# Antibody variants against a PemK-like protein

Target, a PemK-like protein from Methanoregulaceae: MSRYRKGDVILARIRISERGMAKIRPAVVIATLGEDLLLYPISHTPSWDQASVPLSLNDFIEGGLDILDDSHILTGQAVKISMSEVLGKKGRLSGPAMEILPTLTGP

Starting antibody Fv (heavy chain H: and light chain L:, each numbered sequentially): VH: QVQLVQSGAEVKKPGASVKVSCKGSGYNFIKYLIHWVRQAPGQRLEWIGEIFAEVLGTKYNQKFKGRVTLTVDISASTAYMELSSLRSEDTAVYYCARPIEGTVDIIAIWGQGTLVTVSS VL: DVVMTQSPLSLPVTPGEPASISCRSSQSLLDSNGNNYLNWYLQKPGQSPQLLIYGASNRASGVPDRFSGSGSGTDFTLKISRVEAEDVGVYYCMQTYQLPYTFGQGTKVEIK

Predicted complex (target, then binder):
């Protein structure tokens, strides 16, 4: 069983699509795929043309983020990363908060 | 100004341990990784590991796993590297370093280095 | 571990002339977005390393434009278009594609 599981909110290093650099990003674990995780990133600035779900501290059953009112789960930007890229866990979303997120079917 | 200031030089005997400190100032300490790198005389730089204070996350170069422990004291904005079971080949300058804002791997801000000498 | 190999290891230069340092990795440093995870550092005598280039070709803030980086995948080059006296020191390439991060052996640049 993976150290991280569906519903966990983690901080991970995520490569930026430009330039050779990586950033620390919060994300929700959607699935475990062997030694990889499927994630939705969390952001303060969702794109007007991207699917997203608002996130507040009331959505956490454990821990939390330094969240402002405009934090969003970017459900249109699933990413897959190796568990080696995870820096650590910040918390966990409640069952109700997870139920409103789309379920991804691969990879 | 953003600074990393390390503890002073150390002389140790084989089998002992050393703990090097790295105090960060001028920035939000918990929001940046601290990397540790060493340089033995006449040799290349060698990455030891990293620690992220916000979640106490660590990653270690497998070469040092079991002998190196990275910790932080958040209230003092200070990172520590402890190296145990010292050998003469551990003689090196040890650096802490921080990436630029918003990155984990663009390592640009370095401490002054701490010379650790291991001798009989 | 990714092995980084620099050449030459010693590079005596005449001020005002160009210099070129090669770095080769044992595996590709290129990600699926076309970015290379390769940094260049200069360590001047008695100093900590200073960042020159990141992502193979991006100059760090404050670095003179006589420094340029190029290359992709496994082969990378740092060029100094006109070497100045203050450029002496040891140059290192560093891969950040995967942990552990690893450095080349260093290239010592000195005035001949």
């Amino acid at each position: 069983m993976s150290r991280y599981r569906k519903g966990d909110v983690i901080l991970a290093r995520i490569r930026i699509s430009e330039r050779g650099m990586a950033k620390i990003r919060p994300a929700v674990v959607i699935a475990t795929l062997g030694e990889d995780l499927l994630l939705y990133p969390i952001s303060h600035t969702p794109s007007w043309d991207q699917a997203s779900v608002p996130l507040s501290l009331n959505d956490f059953i454990e821990g939390g983020l330094d969240i402002l009112d405009d934090s969003h789960i970017l459900t249109g930007q699933a990413v897959k990363i190796s568990m080696s890229e995870v820096l650590g866990k910040k918390g966990r979303l409640s069952g109700p908060a997870m139920e409103i997120l789309p379920t991804l079917t691969g990879p | 100004q953003v600074q990393l200031v390390q503890s002073g030089a150390e002389v140790k005997k084989p089998g002992a341990s050393v703990k090097v400190s790295c105090k960060g100032s001028g920035y939000n300490f918990i929001k940046y990784l601290i990397h540790w790198v060493r340089q033995a005389p006449g040799q290349r730089l060698e990455w030891i590991g990293e620690i992220f204070a916000e979640v106490l996350g660590t990653k270690y170069n497998q070469k040092f796993k079991g002998r190196v422990t990275l910790t932080v004291d958040i209230s003092a904005s200070t990172a520590y590297m402890e190296l145990s079971s010292l050998r003469s080949e551990d003689t090196a300058v040890y650096y802490c370093a921080r990436p630029i804002e918003g990155t984990v791997d663009i390592i640009a801000i370095w401490g002054q280095g701490t010379l650790v000498t291991v001798s009989s | 571990d990714v092995v980084m190999t620099q050449s030459p290891l010693s590079l005596p230069v005449t001020p005002g002339e160009p210099a070129s340092i090669s770095c080769r990795s044992s595996q590709s440093l290129l990600d699926s977005n076309g970015n290379n995870y390769l940094n260049w550092y200069l360590q001047k005598p008695g100093q900590s390393p200073q960042l020159l280039i990141y992502g193979a070709s991006n100059r760090a803030s404050g670095v003179p434009d006589r420094f340029s980086g190029s290359g992709s995948g496994t082969d990378f080059t740092l060029k100094i278009s006109r070497v100045e006296a203050e450029d002496v020191g040891v140059y290192y390439c560093m891969q950040t594609y995967q942990l552990p991060y690893t450095f080349g052996q260093g290239t010592k640049v000195e005035i001949k």

The structures and binding effects described here may be plausible, but they are computed, not measured.

## The CDR-H3 loop and its light-chain neighbours

What does L:G55K do at a CDR-L2 glycine that only brushes target Gly20? Computed binding stays about level, and the starting design remains the parent sequence. The lysine makes no more contact than the glycine did, and H:Asp105 loses its contacts with target Met21 and Ala22 at no evident net cost.

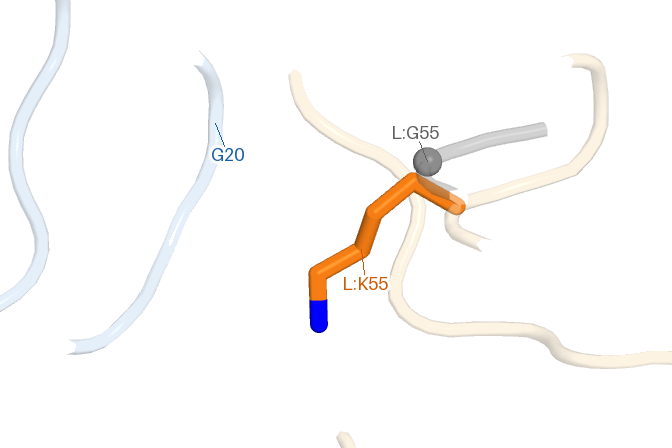
L:G55K beside target Gly20, with the old side chain in gray, the new one in orange and target residues in blue. These views use one predicted model apiece and draw its polar contacts as dashes; only those that persist from model to model count as bonds in the text.

How does H:V104P fare, given that this CDR-H3 valine rests against target Arg13, Ala22, Lys23 and Ile24 and shares a backbone hydrogen bond with Ala22? Predicted affinity rises, and the variant becomes the parent sequence.

Proline stays against target Arg13, Lys23 and Ile24. The bond to Ala22 goes, as does some CDR-H3 packing on target Met21, but H:Gly102 gains a backbone hydrogen bond with target Ile24. Proline's ring restricts the backbone, so it may hold the loop in a shape suited to this target strand.

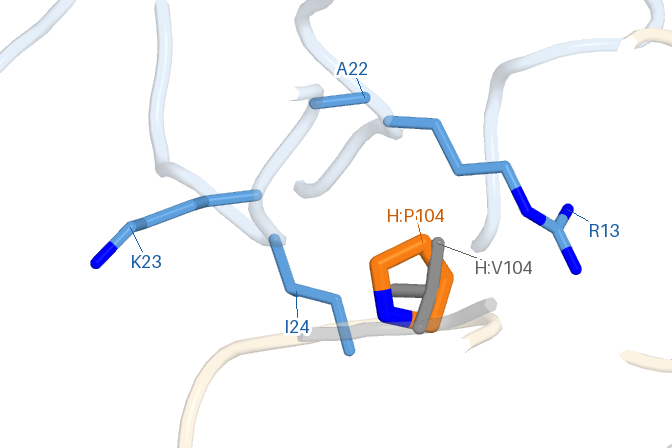
H:V104P with target Arg13, Ala22, Lys23 and Ile24.

What happens when H:P104Q puts glutamine in place of the proline lying against target Arg13, Lys23 and Ile24? Computed binding goes down sharply, so proline stays. The model cannot place this variant reliably, leaving no new contacts to read. A longer, polar side chain may fit poorly here, and the loop also loses the ring's constraint.

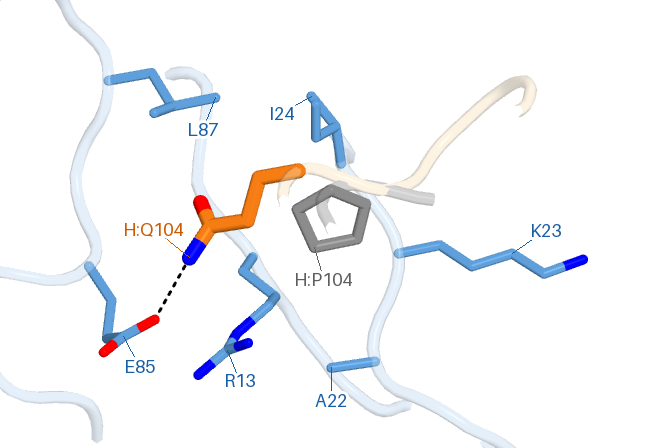
H:P104Q among target Arg13, Lys23, Ile24, Glu85 and Leu87.

What follows from H:E50R/L:N33D, where the CDR-H2 glutamate forms a salt bridge with target Arg13 and the CDR-L1 asparagine hydrogen-bonds to the backbone of target Ser17? By the model, the variant is far less likely to bind, and it is set aside. No dependable complex emerges. Arginine would turn an attraction to Arg13 into a repulsion, while aspartate cannot donate a hydrogen bond as asparagine can. Either could contribute.

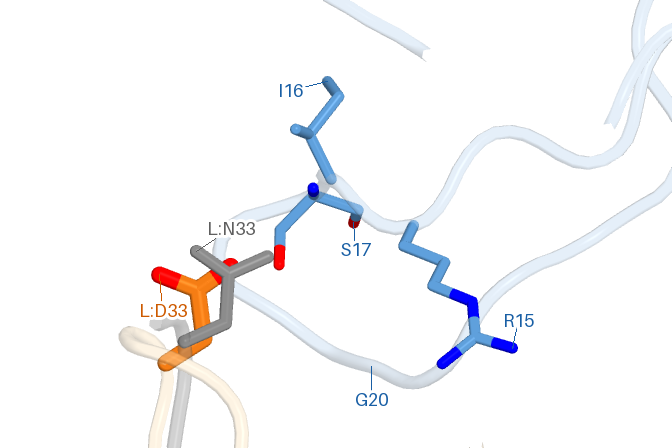
L:N33D near target Arg15, Ile16, Ser17 and Gly20, with the variant laid onto the earlier design's pose.

How does H:P104L/L:L99Y compare, replacing both the proline against target Arg13, Lys23 and Ile24 and a CDR-L3 leucine with no consistent target contact? It underperforms badly in silico, and neither substitution is kept. Without a trustworthy structure, this variant alone cannot show which is responsible.

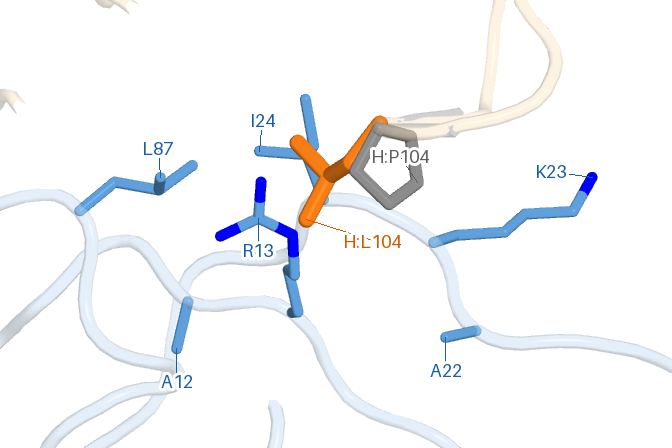
H:P104L near target Arg13, Lys23, Ile24 and Leu87, with the double variant laid onto the earlier design's pose.

What does H:P104L do alone, at that same contact with target Arg13, Lys23 and Ile24? Predicted affinity falls steeply, and the parent sequence stands. Again the model finds no reliable binding geometry. Leucine here is thus enough for a large loss, while the effect of L:L99Y remains unknown. Since polar glutamine and nonpolar leucine both do poorly, size and loop shape probably matter more than polarity.

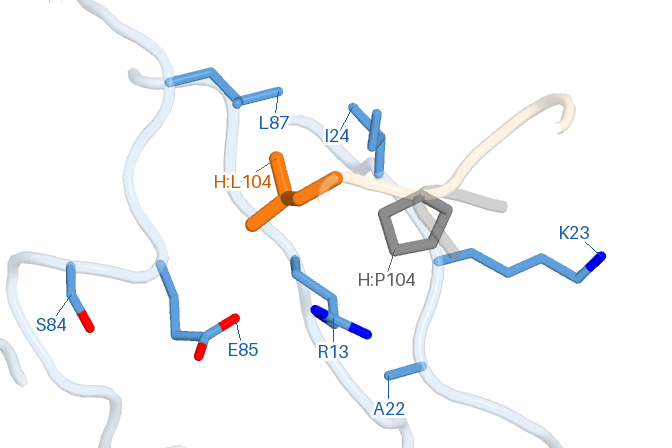
H:P104L among target Arg13, Lys23, Ile24, Ser84, Glu85 and Leu87.

## CDR-H2 and the loops along the target's strands

What is the effect of H:G57I, at a CDR-H2 glycine that just grazes target Leu87? It is predicted to impair binding severely, so glycine is retained. There is no convincing complex to inspect. Although a nearby leucine might seem to invite hydrophobic packing, isoleucine may be too bulky, or the loop may need backbone angles that glycine adopts more easily.

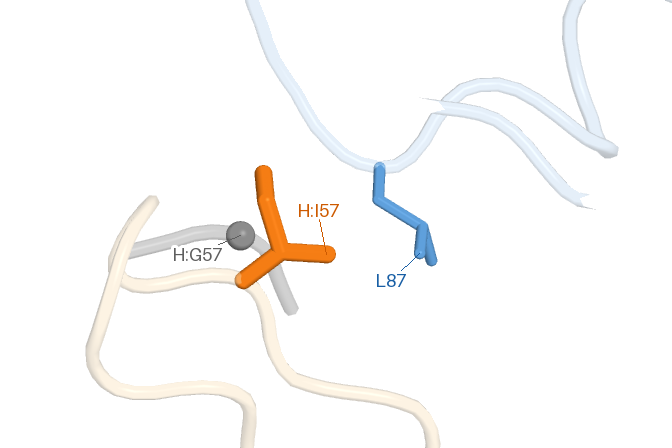
H:G57I beside target Leu87.

What comes of H:F52L/H:G102N, where the phenylalanine contacts target Leu11, Ile24 and Leu87 and the glycine pairs with the backbone of Ile24? Computed binding goes up, and both substitutions enter the parent sequence.

H:Leu52 keeps only the Leu87 contact, and H:Lys59 now also leans on that target residue. H:Asn102 preserves the backbone pairing, adds a side-chain hydrogen bond to the backbone of target Ile24 and packs against target Lys23. A firmer hold on this strand could explain the gain, though the two substitutions are not separated here.

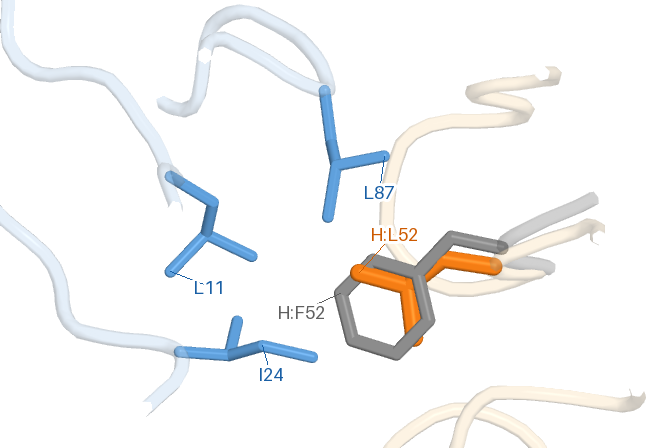
H:F52L with target Leu11, Ile24 and Leu87.

How does the model respond to L:G55A/L:L99P, when the glycine only skims target Met21 and the leucine only skims target Arg13? Predicted affinity falls a long way, and the pair is dropped. No reliable arrangement of the complex is found. Because L:Gly55 earlier tolerated lysine, a proline-induced distortion of CDR-L3 is the likelier cause, but that is unproven.

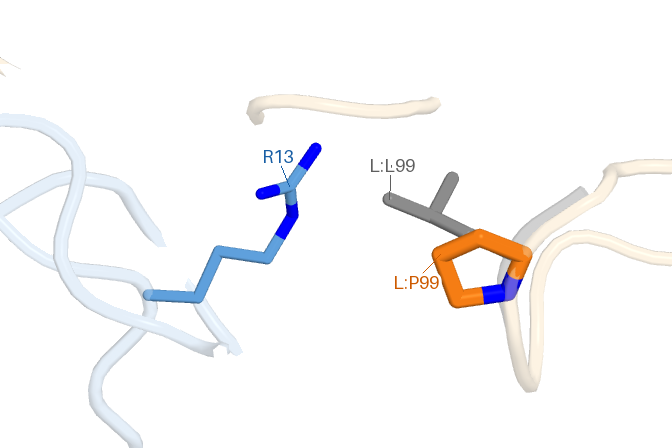
L:L99P near target Arg13, with the variant laid onto the earlier design's pose.

What about H:E101D/H:N102D in CDR-H3, where the glutamate scarcely reaches target Lys23 and the asparagine contacts Lys23 while hydrogen-bonding to the backbone of target Ile24? This variant underperforms in silico and is not carried forward.

H:Asp101 has no lasting contact. H:Asp102 gains a salt bridge with target Lys23 but loses the hydrogen bonds to Ile24. The new charge pair appears not to repay that loss, although shortening H:Glu101 may also play a part.

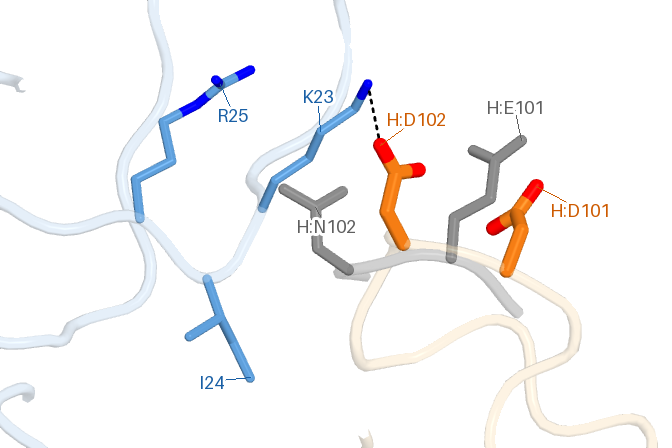
H:E101D/H:N102D with target Lys23, Ile24 and Arg25.

What changes when H:L52H replaces the leucine resting on target Leu87? Computed binding goes down, and leucine stays. Histidine reaches both target Leu11 and Leu87, but other packing is lost: H:Glu54 on target Leu11, H:Lys59 on Leu87 and H:Pro104 on Lys23. Its polar ring probably suits this hydrophobic patch less well and may unsettle its neighbours.

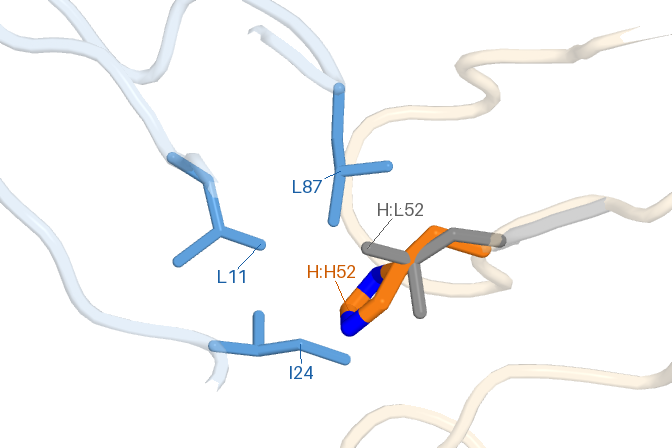
H:L52H with target Leu11, Ile24 and Leu87.

## CDR-L1 and the target loop from Arg15 to Met21

How does L:N33Y fare, at an asparagine that lies against target Arg15 and hydrogen-bonds to the backbone of target Glu18? Predicted affinity is essentially unchanged, and the parent sequence is kept. Tyrosine gives up the hydrogen bond and packs against target Arg15 and Ser17, apparently an even exchange.

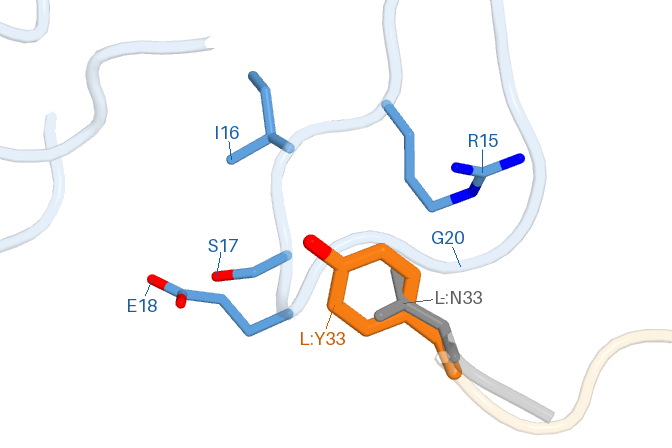
L:N33Y beside target Arg15, Ile16, Ser17, Glu18 and Gly20.

What does H:V55D/L:N35L do, given that the CDR-H2 valine sits on target Leu11, Leu87 and Gly88, while the asparagine touches target Met21 and hydrogen-bonds to the backbone of Arg19 and Gly20? The model makes this variant much less likely to bind, and it is discarded.

It yields no credible complex, but chemistry suggests a mismatch at each site. Aspartate brings a charge to a hydrophobic patch, and leucine removes an amide that bonded to the target backbone. Their shares of the loss cannot be told apart.

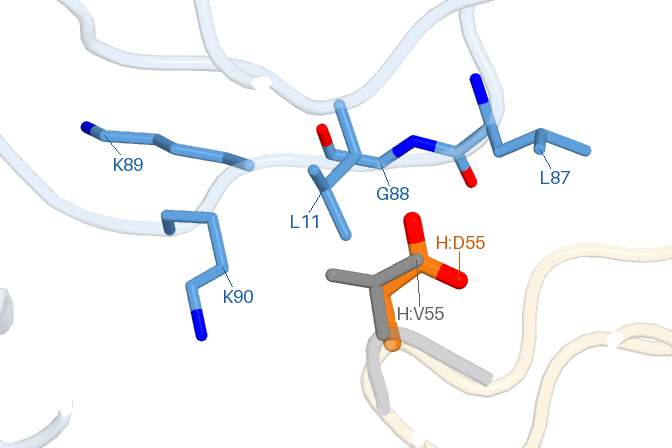
H:V55D near target Leu11, Leu87, Gly88 and Lys90, with the variant laid onto the earlier design's pose.

What results from L:D31M, at an aspartate that both packs against target Arg15 and forms a salt bridge with it? The substitution is predicted to impair binding, so aspartate remains. Methionine keeps the packing without the salt bridge, and L:Tyr37 trades its hydrogen bond to Arg15 for simple contact. CDR-H3 gains some packing on target Ala22, but pairing the arginine's charge seems to be worth more.

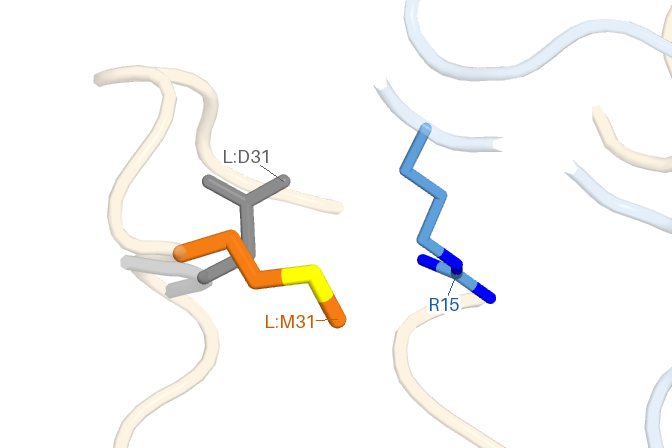
L:D31M beside target Arg15.

Where does H:N102G/L:N35D lead, when the first asparagine holds target Lys23 and the Ile24 backbone, and the second holds target Met21 and the backbone of Arg19 and Gly20? Computed binding goes down greatly, and both asparagines stay.

The antibody shifts on the target, and both new residues make only glancing contact. Glycine at H:102 served in earlier parent sequences, which casts suspicion on L:Asp35, whose side chain cannot donate hydrogen bonds to backbone carbonyls. Those sequences had H:Phe52, however, so both substitutions may matter.

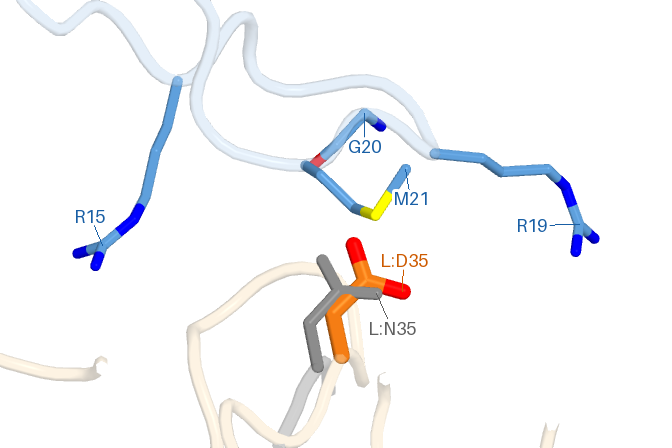
L:N35D with target Arg15, Arg19, Gly20 and Met21.

## CDR-H3 at target Met21

What is the effect of H:D105S, at an aspartate in only faint contact with target Met21? The variant outperforms the parent sequence in silico and takes its place.

Serine packs against Met21, as H:Thr103 and H:Ile106 now do too. Target Arg15 gains a hydrogen bond with L:Ser32 and loses the one with L:Tyr37. A smaller, uncharged side chain probably lets CDR-H3 settle around the nonpolar methionine.

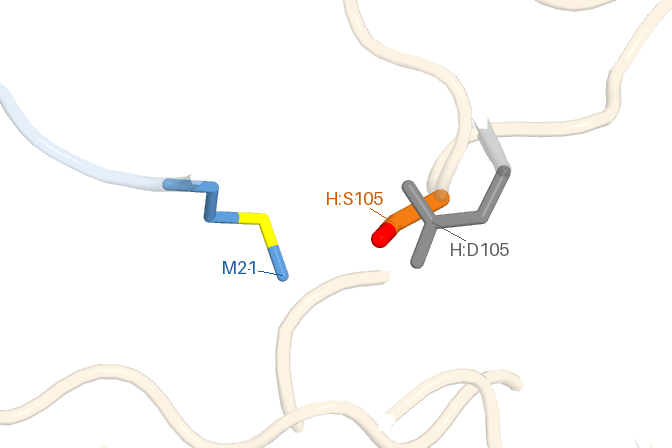
H:D105S beside target Met21.

How does H:P104I/H:S105M compare, replacing the proline on target Arg13, Lys23 and Ile24 and the serine on target Met21? Predicted affinity falls, and neither substitution is adopted. Isoleucine finds no stable contact, and methionine only brushes target Ala22. H:Asn102 loses its hydrogen bonds to target Ile24, while H:Thr103 moves from target Met21 to Lys23. Together the larger residues seem to push the loop out of position.

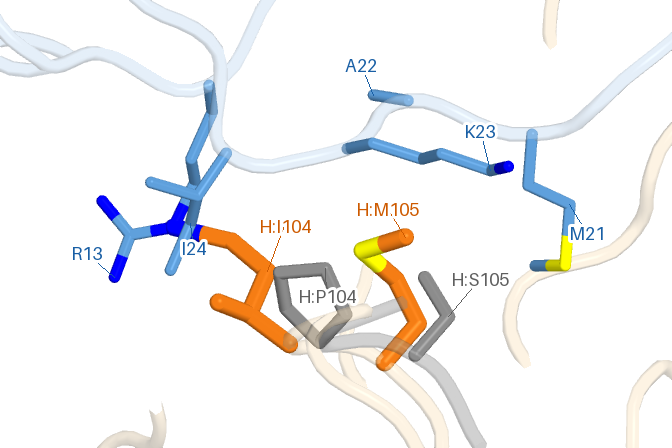
H:P104I/H:S105M with target Arg13, Met21, Ala22, Lys23 and Ile24.

## The whole interface

The best design carries H:F52L/H:G102N/H:V104P/H:D105S. It far outperforms the starting design in silico, and its interface is predicted with confidence.

Its sequence: VH: QVQLVQSGAEVKKPGASVKVSCKGSGYNFIKYLIHWVRQAPGQRLEWIGEILAEVLGTKYNQKFKGRVTLTVDISASTAYMELSSLRSEDTAVYYCARPIENTPSIIAIWGQGTLVTVSS VL: DVVMTQSPLSLPVTPGEPASISCRSSQSLLDSNGNNYLNWYLQKPGQSPQLLIYGASNRASGVPDRFSGSGSGTDFTLKISRVEAEDVGVYYCMQTYQLPYTFGQGTKVEIK

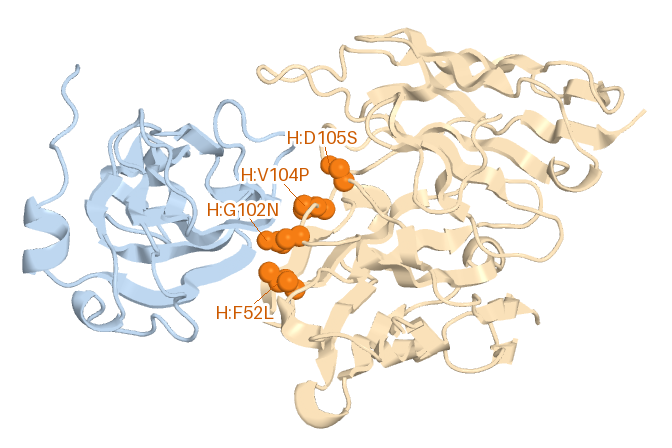
The final complex, with the target in pale blue, the binder in pale orange and the side chains that differ from the start as orange spheres.

The predictions favor a compact, constrained CDR-H3 along target Met21 to Ile24. That means asparagine at H:102 to bond with the Ile24 backbone, proline at H:104, and a small neutral residue such as serine at H:105, with H:Thr103 and H:Ile106 joining it on Met21.

On the hydrophobic patch around target Leu11 and Leu87, they favor nonpolar side chains at H:52 and H:55, with glycine kept at H:57. Along the target loop, the preferred design uses the amide of L:Asn35 to bond with the backbone, whereas L:33 accepts asparagine or tyrosine.

Charge pairs complete the modelled interface. L:Asp31 with target Arg15 has the most direct support, and H:Glu50 with target Arg13 is probed only in a double variant. H:Lys31 with target Asp66 and H:Glu54 with target Lys90 are present but untested.

The predictions argue against longer side chains at H:104, bulk at H:57, histidine at H:52 and loss of the acid at L:31. On evidence from paired substitutions only, they also disfavor arginine at H:50, proline at L:99, leucine at L:35, and aspartate at H:55, H:102 or L:35.